Antibody Fv designs against a Chryseobacterium DUF3127 protein

The starting design is an antibody Fv that rests its heavy chain (HC) and light chain (LC) across the strands and adjoining loops of a DUF3127 domain-containing protein from an unclassified Chryseobacterium. All structures here are predicted, and the outcomes are computed from them rather than measured.

Target, possibly one domain of the full protein: MKIRAKLFLYKEGRNKPFESGYRPLFDFGSTSLVSGRITLPLEKKLVYPGEEIKVEIDFISKGYFGKKLKVKEKILFSESKVPLGEIEIIEIL

Starting design: VH: QVQLQESGAELVRPGASVKLSCKASGYDFTLYAMNWVKQRPGQGLEWIGNINPEDGKTNYNQKFKDKATLTVDKSSNTAYIQLSSPTSEDSAVYYCTRQGSVYDYWGQGTTLTVSA VL: DIQLTQSPALMSASPGEKVTMTCSASSSLYRLYWYQQKPRSSPKPWIYLGKRLQSGVPARFSGSGSGTSYSLTISSMEAEDAATYYCQQSDSLPLTFGGGTKLELK

Predicted starting complex, target first:
């Protein structure tokens, strides 16, 4: 399941930029975290802390879960317990 | 428009079991845990517990595990809290809340009064 | 259980005054939230992750802190800011709230 989202990487969250293919965990506020793969626009190689960019995200849990996401819902992402950034859902692809 | 619509105010006698409801709309009911929060007049907020609507798994605050029973009905998108053997200590406003990692949605609250 | 202690329990401020209230935690947090509650209303999400304003929250509000020490600041008090403010952690179960700070208009 793919979405288009506005991603904001917090200035204080990650000490290194990330590139296309980054797979953090997405926190829906339930006890389960969901892995998602981020694809950057063709012209963008790296996303640095403090940046905001439109991305595509492909969730590993396909089908049912992805179809129930809502436009404008905001979701934290992390690599462990520490929130690194957030997304706002723009479109379900 | 996420909405959590709670049942109306209840007046019960001590010991008469009571069941409060919270009907959810505007989101996938099974995607988020439903939480219940107690607020006594002039006092703060206490988390009672939550329930995962997908499988019915619950987590309780130890303080409430012998008082509250949380259930869901997935077909009606409704969460319930049942209070056993109510006393005056159980007189409070009971909120349902769907907590996300960024934003929460809260019901309007149900006032429970346990009369002497 | 993670205990949250809010201070002061009650405070007053005149319009235009700077307001600061605190929330301290018994262990280090990553997910600290603030709520505003007015009489006869449910708590309203106000600040997430200790410092990020929810949509529609006036810019005069700010949050700061990390670890075990957090604060909410109003740069210039307005009448509509009179409310009770609660902090809440969602790092571990049980979820816990602070005791609240009641802010009154002087």
């Amino acid at each position: 399941m793919k979405i288009r989202a506005k991603l904001f990487l917090y200035k204080e969250g990650r000490n290194k930029p990330f590139e296309s293919g980054y797979r953090p965990l997405f926190d829906f506020g339930s006890t389960s975290l969901v892995s998602g793969r981020i694809t950057l626009p063709l012209e963008k190689k790296l996303v640095y802390p403090g940046e905001e960019i439109k991305v595509e995200i492909d969730f590993i849990s396909k089908g049912y879960f992805g179809k129930k996401l809502k436009v404008k819902e905001k979701i934290l992402f992390s690599e462990s317990k520490v929130p690194l950034g957030e997304i706002e859902i723009i479109e379900i692809l | 428009q996420v909405q959590l619509q709670e049942s109306g105010a209840e007046l019960v006698r001590p010991g008469a079991s009571v069941k409060l409801s919270c009907k959810a709309s505007g989101y996938d009911f099974t995607l988020y845990a439903m939480n219940w929060v107690k607020q006594r007049p002039g006092q703060g907020l206490e988390w009672i517990g939550n329930i995962n609507p997908e499988d019915g798994k619950t987590n309780y605050n130890q303080k409430f595990k012998d008082k509250a029973t949380l259930t869901v009905d997935k077909s009606s998108n409704t969460a319930y809290i049942q209070l056993s053997s109510p006393t005056s200590e159980d007189s409070a406003v009971y909120y349902c809340t769907r907590q996300g990692s960024v934003y929460d949605y809260w019901g309007q609250g149900t006032t429970l009064t346990v009369s002497a | 259980d993670i205990q949250l202690t809010q201070s002061p329990a009650l405070m007053s401020a005149s319009p235009g005054e700077k307001v600061t209230m605190t929330c301290s935690a018994s262990s280090s947090l990553y997910r600290l939230y603030w709520y505003q509650q007015k009489p006869r209303s449910s708590p309203k999400p106000w600040i997430y992750l200790g410092k990020r304003l929810q949509s529609g929250v006036p810019a005069r509000f700010s949050g700061s802190g990390s670890g075990t020490s957090y604060s909410l600041t109003i740069s210039s008090m307005e009448a509509e800011d009179a409310a009770t403010y609660y902090c809440q952690q969602s790092d571990s179960l049980p979820l816990t709230f602070g005791g609240g700070t009641k802010l009154e208009l002087k």

Numbering runs sequentially along each chain, not by an antibody scheme, and residues without an HC or LC label belong to the target.

In CDR-H3, HC S101 lies against D27 and L76 and hydrogen-bonds to their backbones, HC V102 covers K74, I75 and L76, and HC R98 forms a salt bridge with E73. CDR-H1 meets F28, F65, K68 and E73. On the light chain side, LC Y30 rests on K81 and V82, LC L49 sits against Y10, L76 and P83, and the framework residue LC Y48 hydrogen-bonds to E86. Salt bridges join LC R31 to D27, and both LC K51 and LC R52 to E12. This Fv is the first working design, and each variant is built on and compared with the working design of the moment.

The variant with HC L31D, HC G100H and HC V102A comes out far behind in the prediction. It cannot be placed reliably on the target, so its new contacts are unknown. Aspartate is a poor substitute for leucine against the ring of F65, alanine offers less surface to K74 through L76, and histidine adds bulk where glycine grazes F28 and G29. Any of these could contribute.

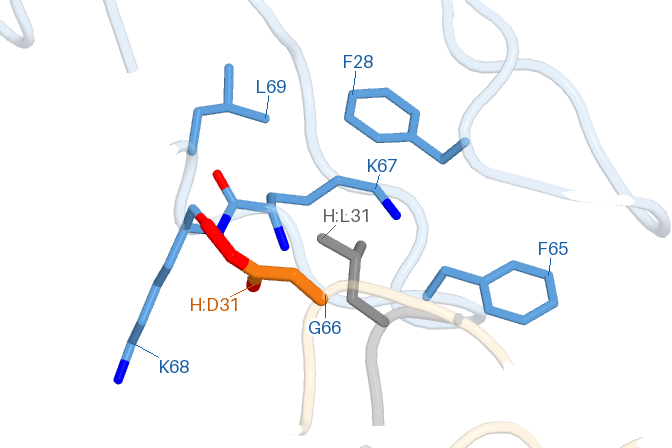
HC L31D is shown near target F28, F65 and K68, with the old side chain in gray, the new one in orange and target residues in blue. In every panel, a dashed line is a polar contact in that particular model; a bond that most other predictions lack is treated as absent in the text.

Combining HC G100D, LC Y30K and LC Y48L also puts the design far behind. No dependable binding mode emerges. The mutations bring a charge next to F28 and G29, replace the ring lying on K81 with a like-charged lysine, and remove the hydroxyl that bonds to E86. Their separate costs cannot be told apart.

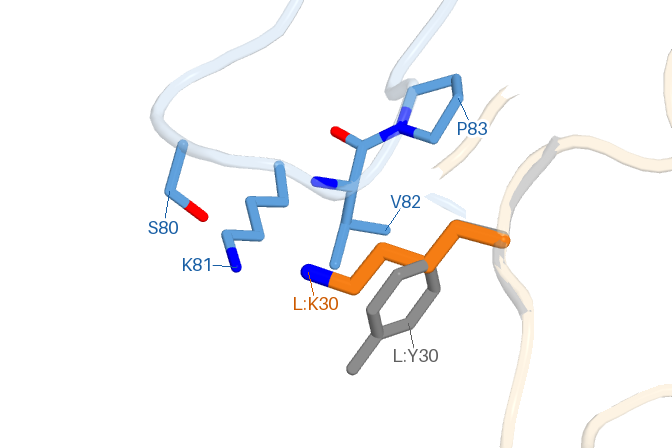
LC Y30K is laid onto the working design's pose beside target K81, V82 and P83.

With LC Y30D and LC R52W, the prediction falls far behind the working design. The variant's position on the target is uncertain. LC R52 in CDR-L2 both lies on Y10 and pairs with E12, and tryptophan cannot supply that charge. In CDR-L1, aspartate might complement K81, but it lacks tyrosine's broad face for V82.

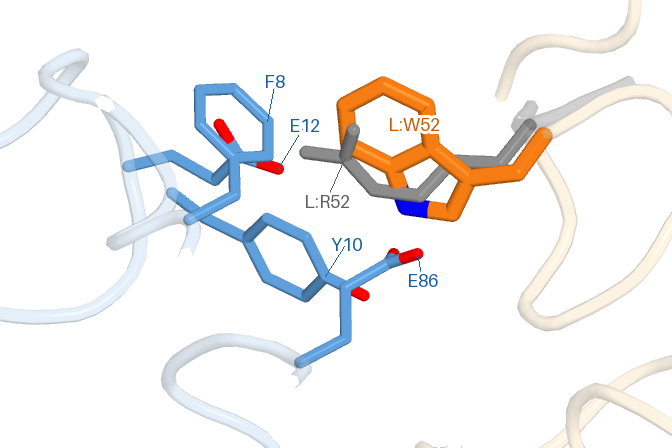
LC R52W is overlaid on the working design's pose near target F8, Y10, E12 and E86.

LC Y30F together with LC L49P comes out far behind. The model finds no convincing fit. Phenylalanine preserves the ring, whereas proline removes leucine's reach toward Y10, L76 and P83 and constrains the CDR-L2 backbone. Proline is the likelier cause on chemical grounds, though it is not tested alone.

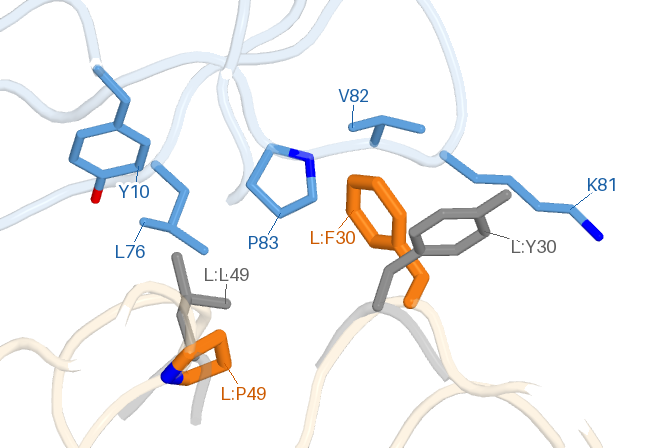
LC Y30F and LC L49P are placed on the working design's pose with target Y10, L76, K81, V82 and P83.

The variant carrying HC G26R, HC L31I and LC Q54I comes out ahead in the prediction and becomes the working design. Where leucine meets F65, HC I31 in CDR-H1 touches both F28 and F65, and its backbone hydrogen-bonds to K62. Isoleucine branches closer to the backbone, which may suit this aromatic pair. Neither HC R26 nor LC I54 holds a lasting target contact, so HC I31 offers the most visible explanation, but the gain belongs to the set and all three carry forward.

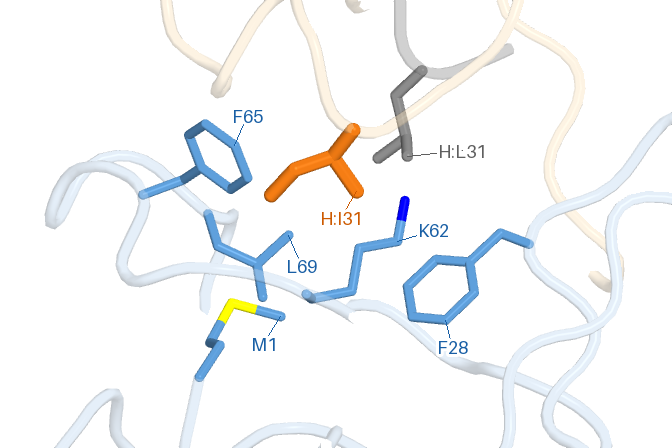
HC L31I is shown among target F28, K62, F65 and L69.

Pairing LC Y30R with LC L49G leaves the variant far behind the new working design. Its placement is unresolved. Glycine removes the side chain that covers the largely nonpolar patch of Y10, L76 and P83, and arginine brings positive charge near K81. Either could plausibly unsettle the light chain side.

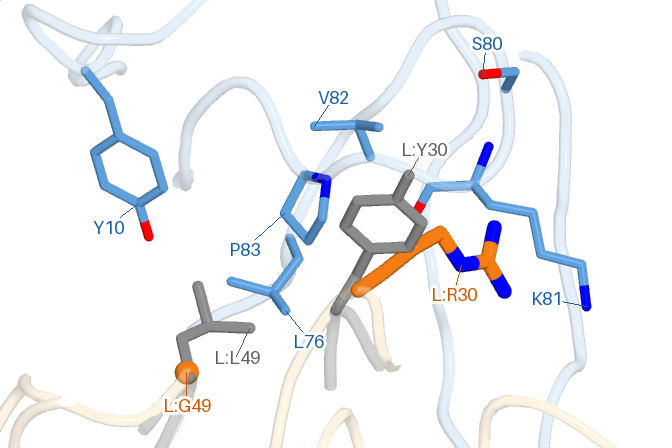
LC Y30R and LC L49G are superimposed on the working design's pose near target Y10, L76, K81 and P83.

HC N52D with HC D104T moves the design ahead in the prediction, and both mutations are kept. These positions, in CDR-H2 and CDR-H3 respectively, have no persistent target contact before or after. The one contact gained is elsewhere, as LC Y30 extends onto P83. An effect on loop shape or charge balance is possible, but the contacts at the mutated sites do not explain the result. In this working design, HC N35 and HC Q99 hydrogen-bond to S30, HC Y103 lies along E73 and K74, and LC L93 touches T31.

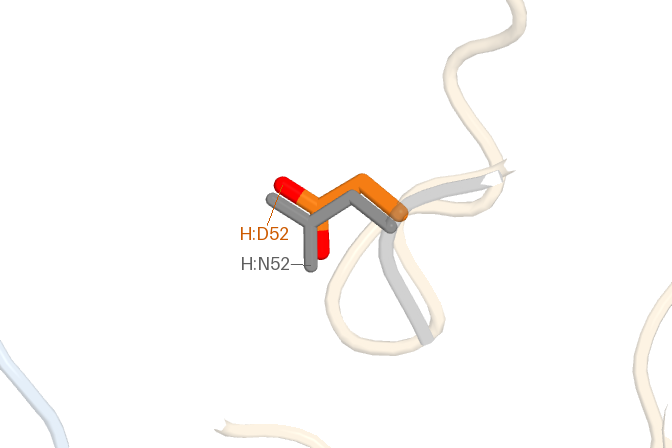
HC N52D is shown with no target residue close enough to be drawn.

A variant with HC Y32F, HC V102L and HC Y103F comes out behind. HC F32 retains tyrosine's contacts with F28 and E73 and adds I75. In CDR-H3, however, HC L102 loses K74 and L76, and HC F103 loses E73 and K74. The hydrogen bonds to S30 and the contact of LC Y30 with P83 also go, while new bonds appear to the backbones of G29 and G63. Together, these conservative mutations seem to disturb the seating of CDR-H3.

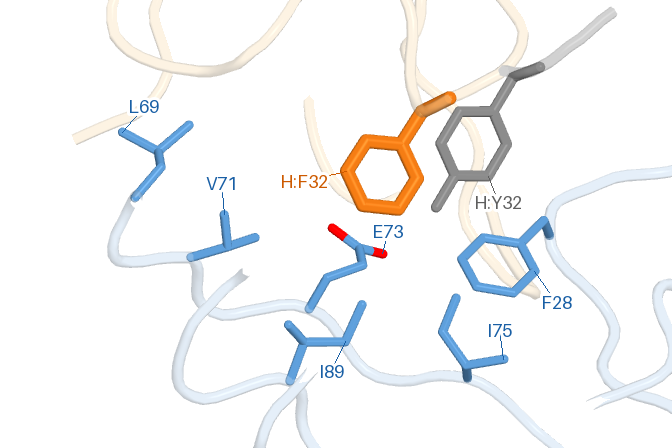
HC Y32F is shown with target F28, L69, E73 and I75.

The prediction puts HC Y32I plus HC Q99L behind the working design. Isoleucine only skims F28 and E73, where the tyrosine ring sits closely, and leucine has no amide to continue the hydrogen bond from HC Q99 to S30. Nonpolar bulk alone appears not to replace what this pair provides.

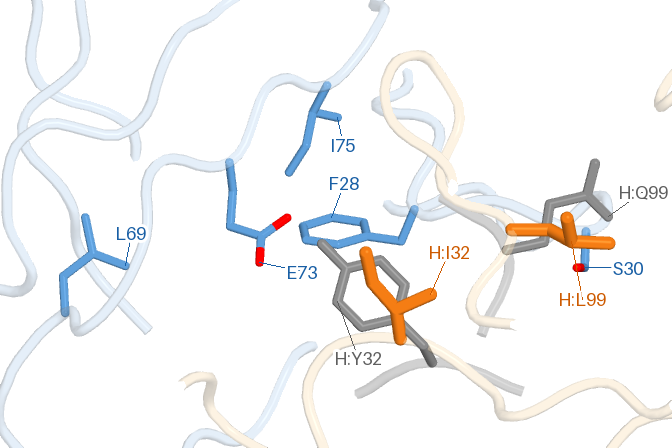
HC Y32I and HC Q99L are shown near target F28, S30 and E73.

The combination of HC R26G, HC Q99R and LC L93P falls behind as well. Arginine at HC 99 only brushes F28 and G29, and S30 loses its bonds to both this position and HC N35. Proline in CDR-L3 gives up T31, and LC Y30 slips off P83. HC 26 stays peripheral with either residue, while HC V2 picks up K70. A looser hold on the S30 and T31 loop is a reasonable reading.

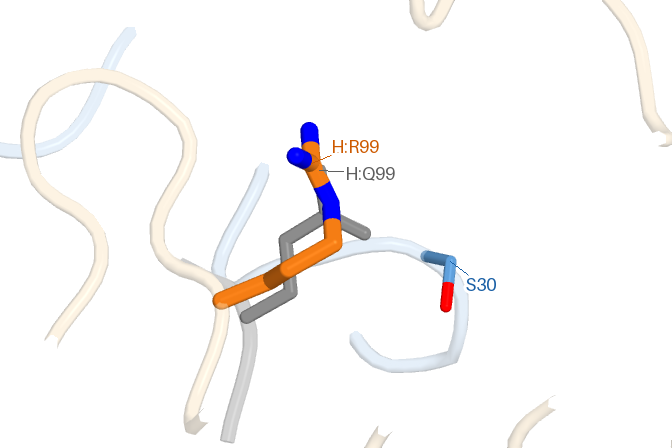
HC Q99R is shown beside target S30.

With HC Y27W, LC L49D and LC K51R, the variant lands far behind in the prediction. No trustworthy arrangement of the complex results. Aspartate at LC 49 would press a charge against Y10, L76 and P83, which is probably costly. Tryptophan also adds bulk near K68 and L69, and arginine keeps the charge facing E12 but changes its geometry.

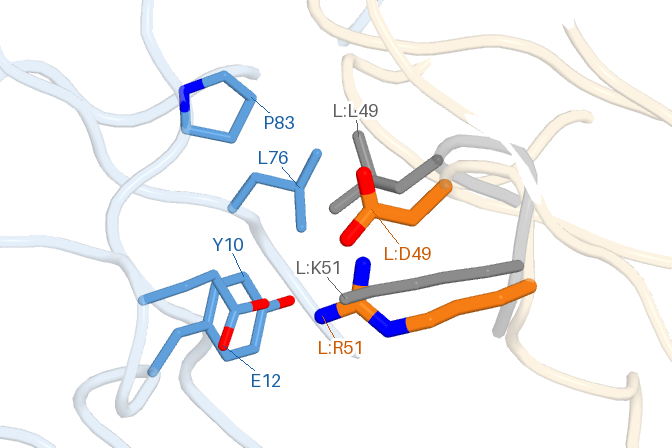
LC L49D and LC K51R are laid onto the working design's pose with target Y10, E12, L76 and P83.

HC S101A, HC Y105K and LC K51T together come out far behind. Alanine still fits against D27 and L76, but has no hydroxyl to bond to their backbones. Threonine loses the salt bridge to E12, and HC K105 drops tyrosine's faint contact with K72 and E73. The Fv shifts, HC I31 trades F28 and F65 for K68, and HC N35 leaves S30. This suggests that the lost polar contacts help fix the Fv's position.

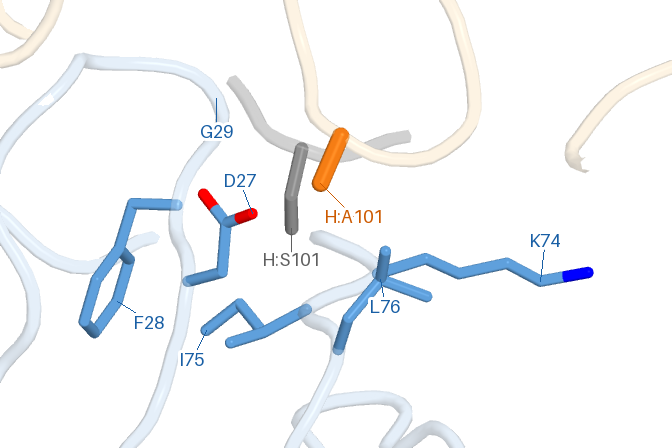
HC S101A is shown among target D27, F28, I75 and L76.

Introducing HC S101K, HC Y105E and LC Y30W sets the design far behind in the prediction. The Fv has no well-defined position. Lysine is probably too long for the place serine occupies between D27 and L76. Glutamate near E73 and a larger ring against K81 through P83 may add to the difficulty.

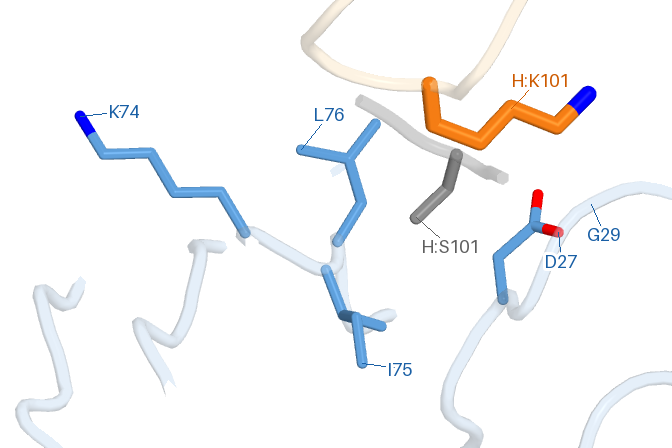
HC S101K is shown with target D27, G29, K74 and L76.

The variant with HC S101R and LC L49A likewise comes out far behind. The modelled complex is too uncertain to read new contacts from. Arginine would likely crowd serine's site at the target backbone, while alanine would leave much of the Y10, L76 and P83 patch uncovered.

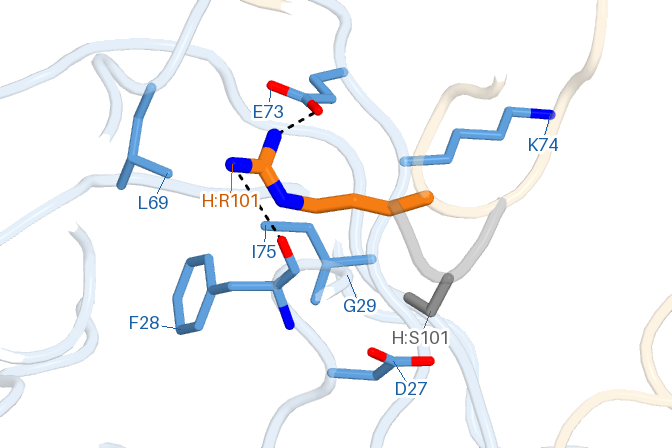
HC S101R is shown near target D27, F28, E73 and I75.

HC Q99N with LC D91S comes out about level in the prediction, and the working design is retained. The shorter asparagine no longer bonds to S30, and serine drops a marginal contact with T31. Also lost are HC N35 with S30, HC I31 with F65, and LC R31 with the backbone of K81. New hydrogen bonds from HC R26, HC D28 and HC T30 to K70, K68 and K67 may compensate, so the S30 bonds do not appear indispensable.

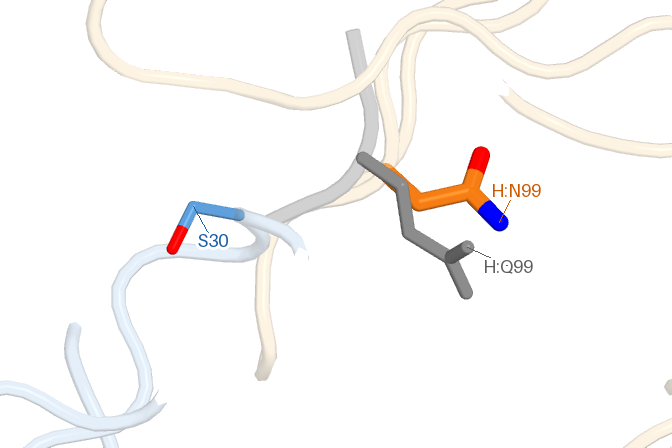
HC Q99N is shown next to target S30.

The set HC S101Y, HC Y105V and LC R52F ends up far behind. The prediction settles on no clear placement. Tyrosine has a hydroxyl, but probably holds it too far out to reproduce serine's bonds. Phenylalanine could still meet Y10 but cannot form the salt bridge to E12, and valine replaces a residue with little target contact.

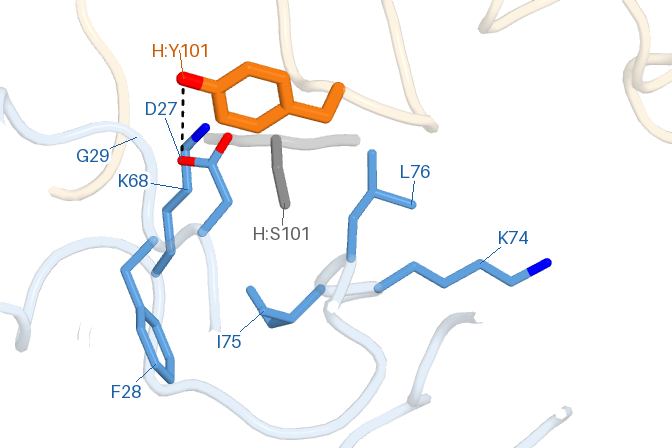
HC S101Y is shown among target D27, F28, K74 and L76.

With HC V102R, HC Y103I and LC S92D, the design comes out far behind in the prediction. Arginine still touches K74 but brings a like charge close to it and loses L76. Isoleucine gives up E73 and K74, and aspartate loses a slight contact with T31. The Fv moves, shedding its bonds to S30 and the contact of LC L93 with T31. Repulsion and lost CDR-H3 packing may both contribute.

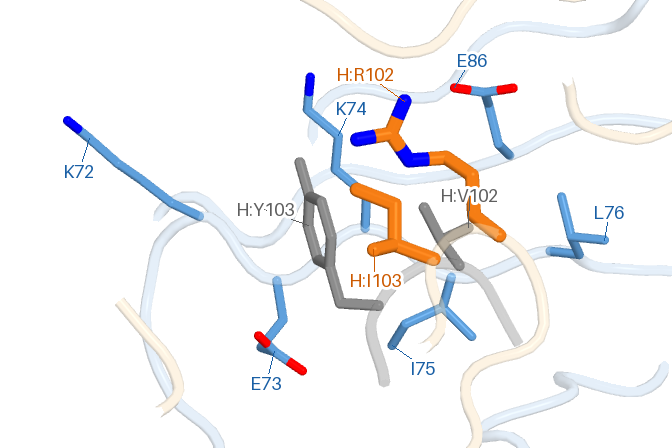
HC V102R and HC Y103I are shown with target E73, K74, L76 and E86.

The best design overall carries HC G26R, HC L31I, HC N52D, HC D104T and LC Q54I. It comes out far ahead of the starting design in the prediction, with a confidently modelled interface.

Final design: VH: QVQLQESGAELVRPGASVKLSCKASRYDFTIYAMNWVKQRPGQGLEWIGNIDPEDGKTNYNQKFKDKATLTVDKSSNTAYIQLSSPTSEDSAVYYCTRQGSVYTYWGQGTTLTVSA VL: DIQLTQSPALMSASPGEKVTMTCSASSSLYRLYWYQQKPRSSPKPWIYLGKRLISGVPARFSGSGSGTSYSLTISSMEAEDAATYYCQQSDSLPLTFGGGTKLELK

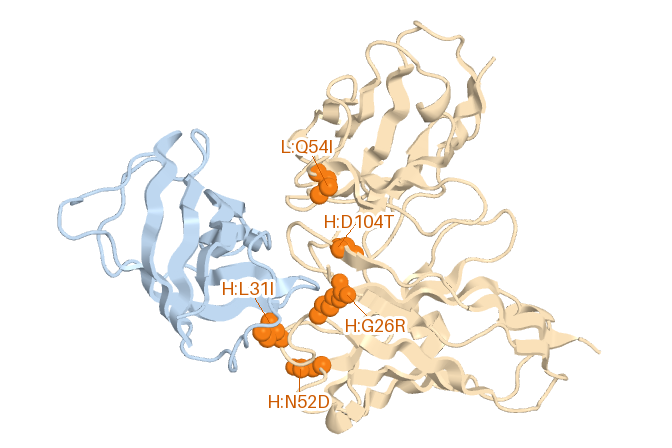
The final complex is shown with the target in pale blue, the binder in pale orange and the side chains that differ from the start as orange spheres.

Against this target, the predictions favor a CDR-H3 fitted closely to the strands: a small hydrogen-bonding serine at HC 101 for the D27 and L76 backbones, a compact valine at HC 102, and tyrosine at HC 103 along E73 and K74. Around it they favor nonpolar and aromatic surfaces, with isoleucine at HC 31 on F28 and F65, a ring at HC 32, leucine at LC 49 on Y10, L76 and P83, and tyrosine at LC 30 over K81 through P83. The target's acidic residues are met by HC R98 at E73, LC R31 at D27, LC K51 and LC R52 at E12, and the hydroxyl of LC Y48 at E86. HC N35, HC Q99 and LC L93 support the S30 and T31 loop, and the pair HC D52 and HC T104 is favored without direct contact.

The predictions disfavor variants that enlarge HC 101 or remove its hydroxyl, put a small, charged or proline residue at LC 49, replace LC Y30 or HC G100, remove a positive partner of E12, or bring positive charge up to K74. Every variant changes several positions, so these preferences are inferred from combinations, with the most repeated support at HC 101, LC 49 and LC 30.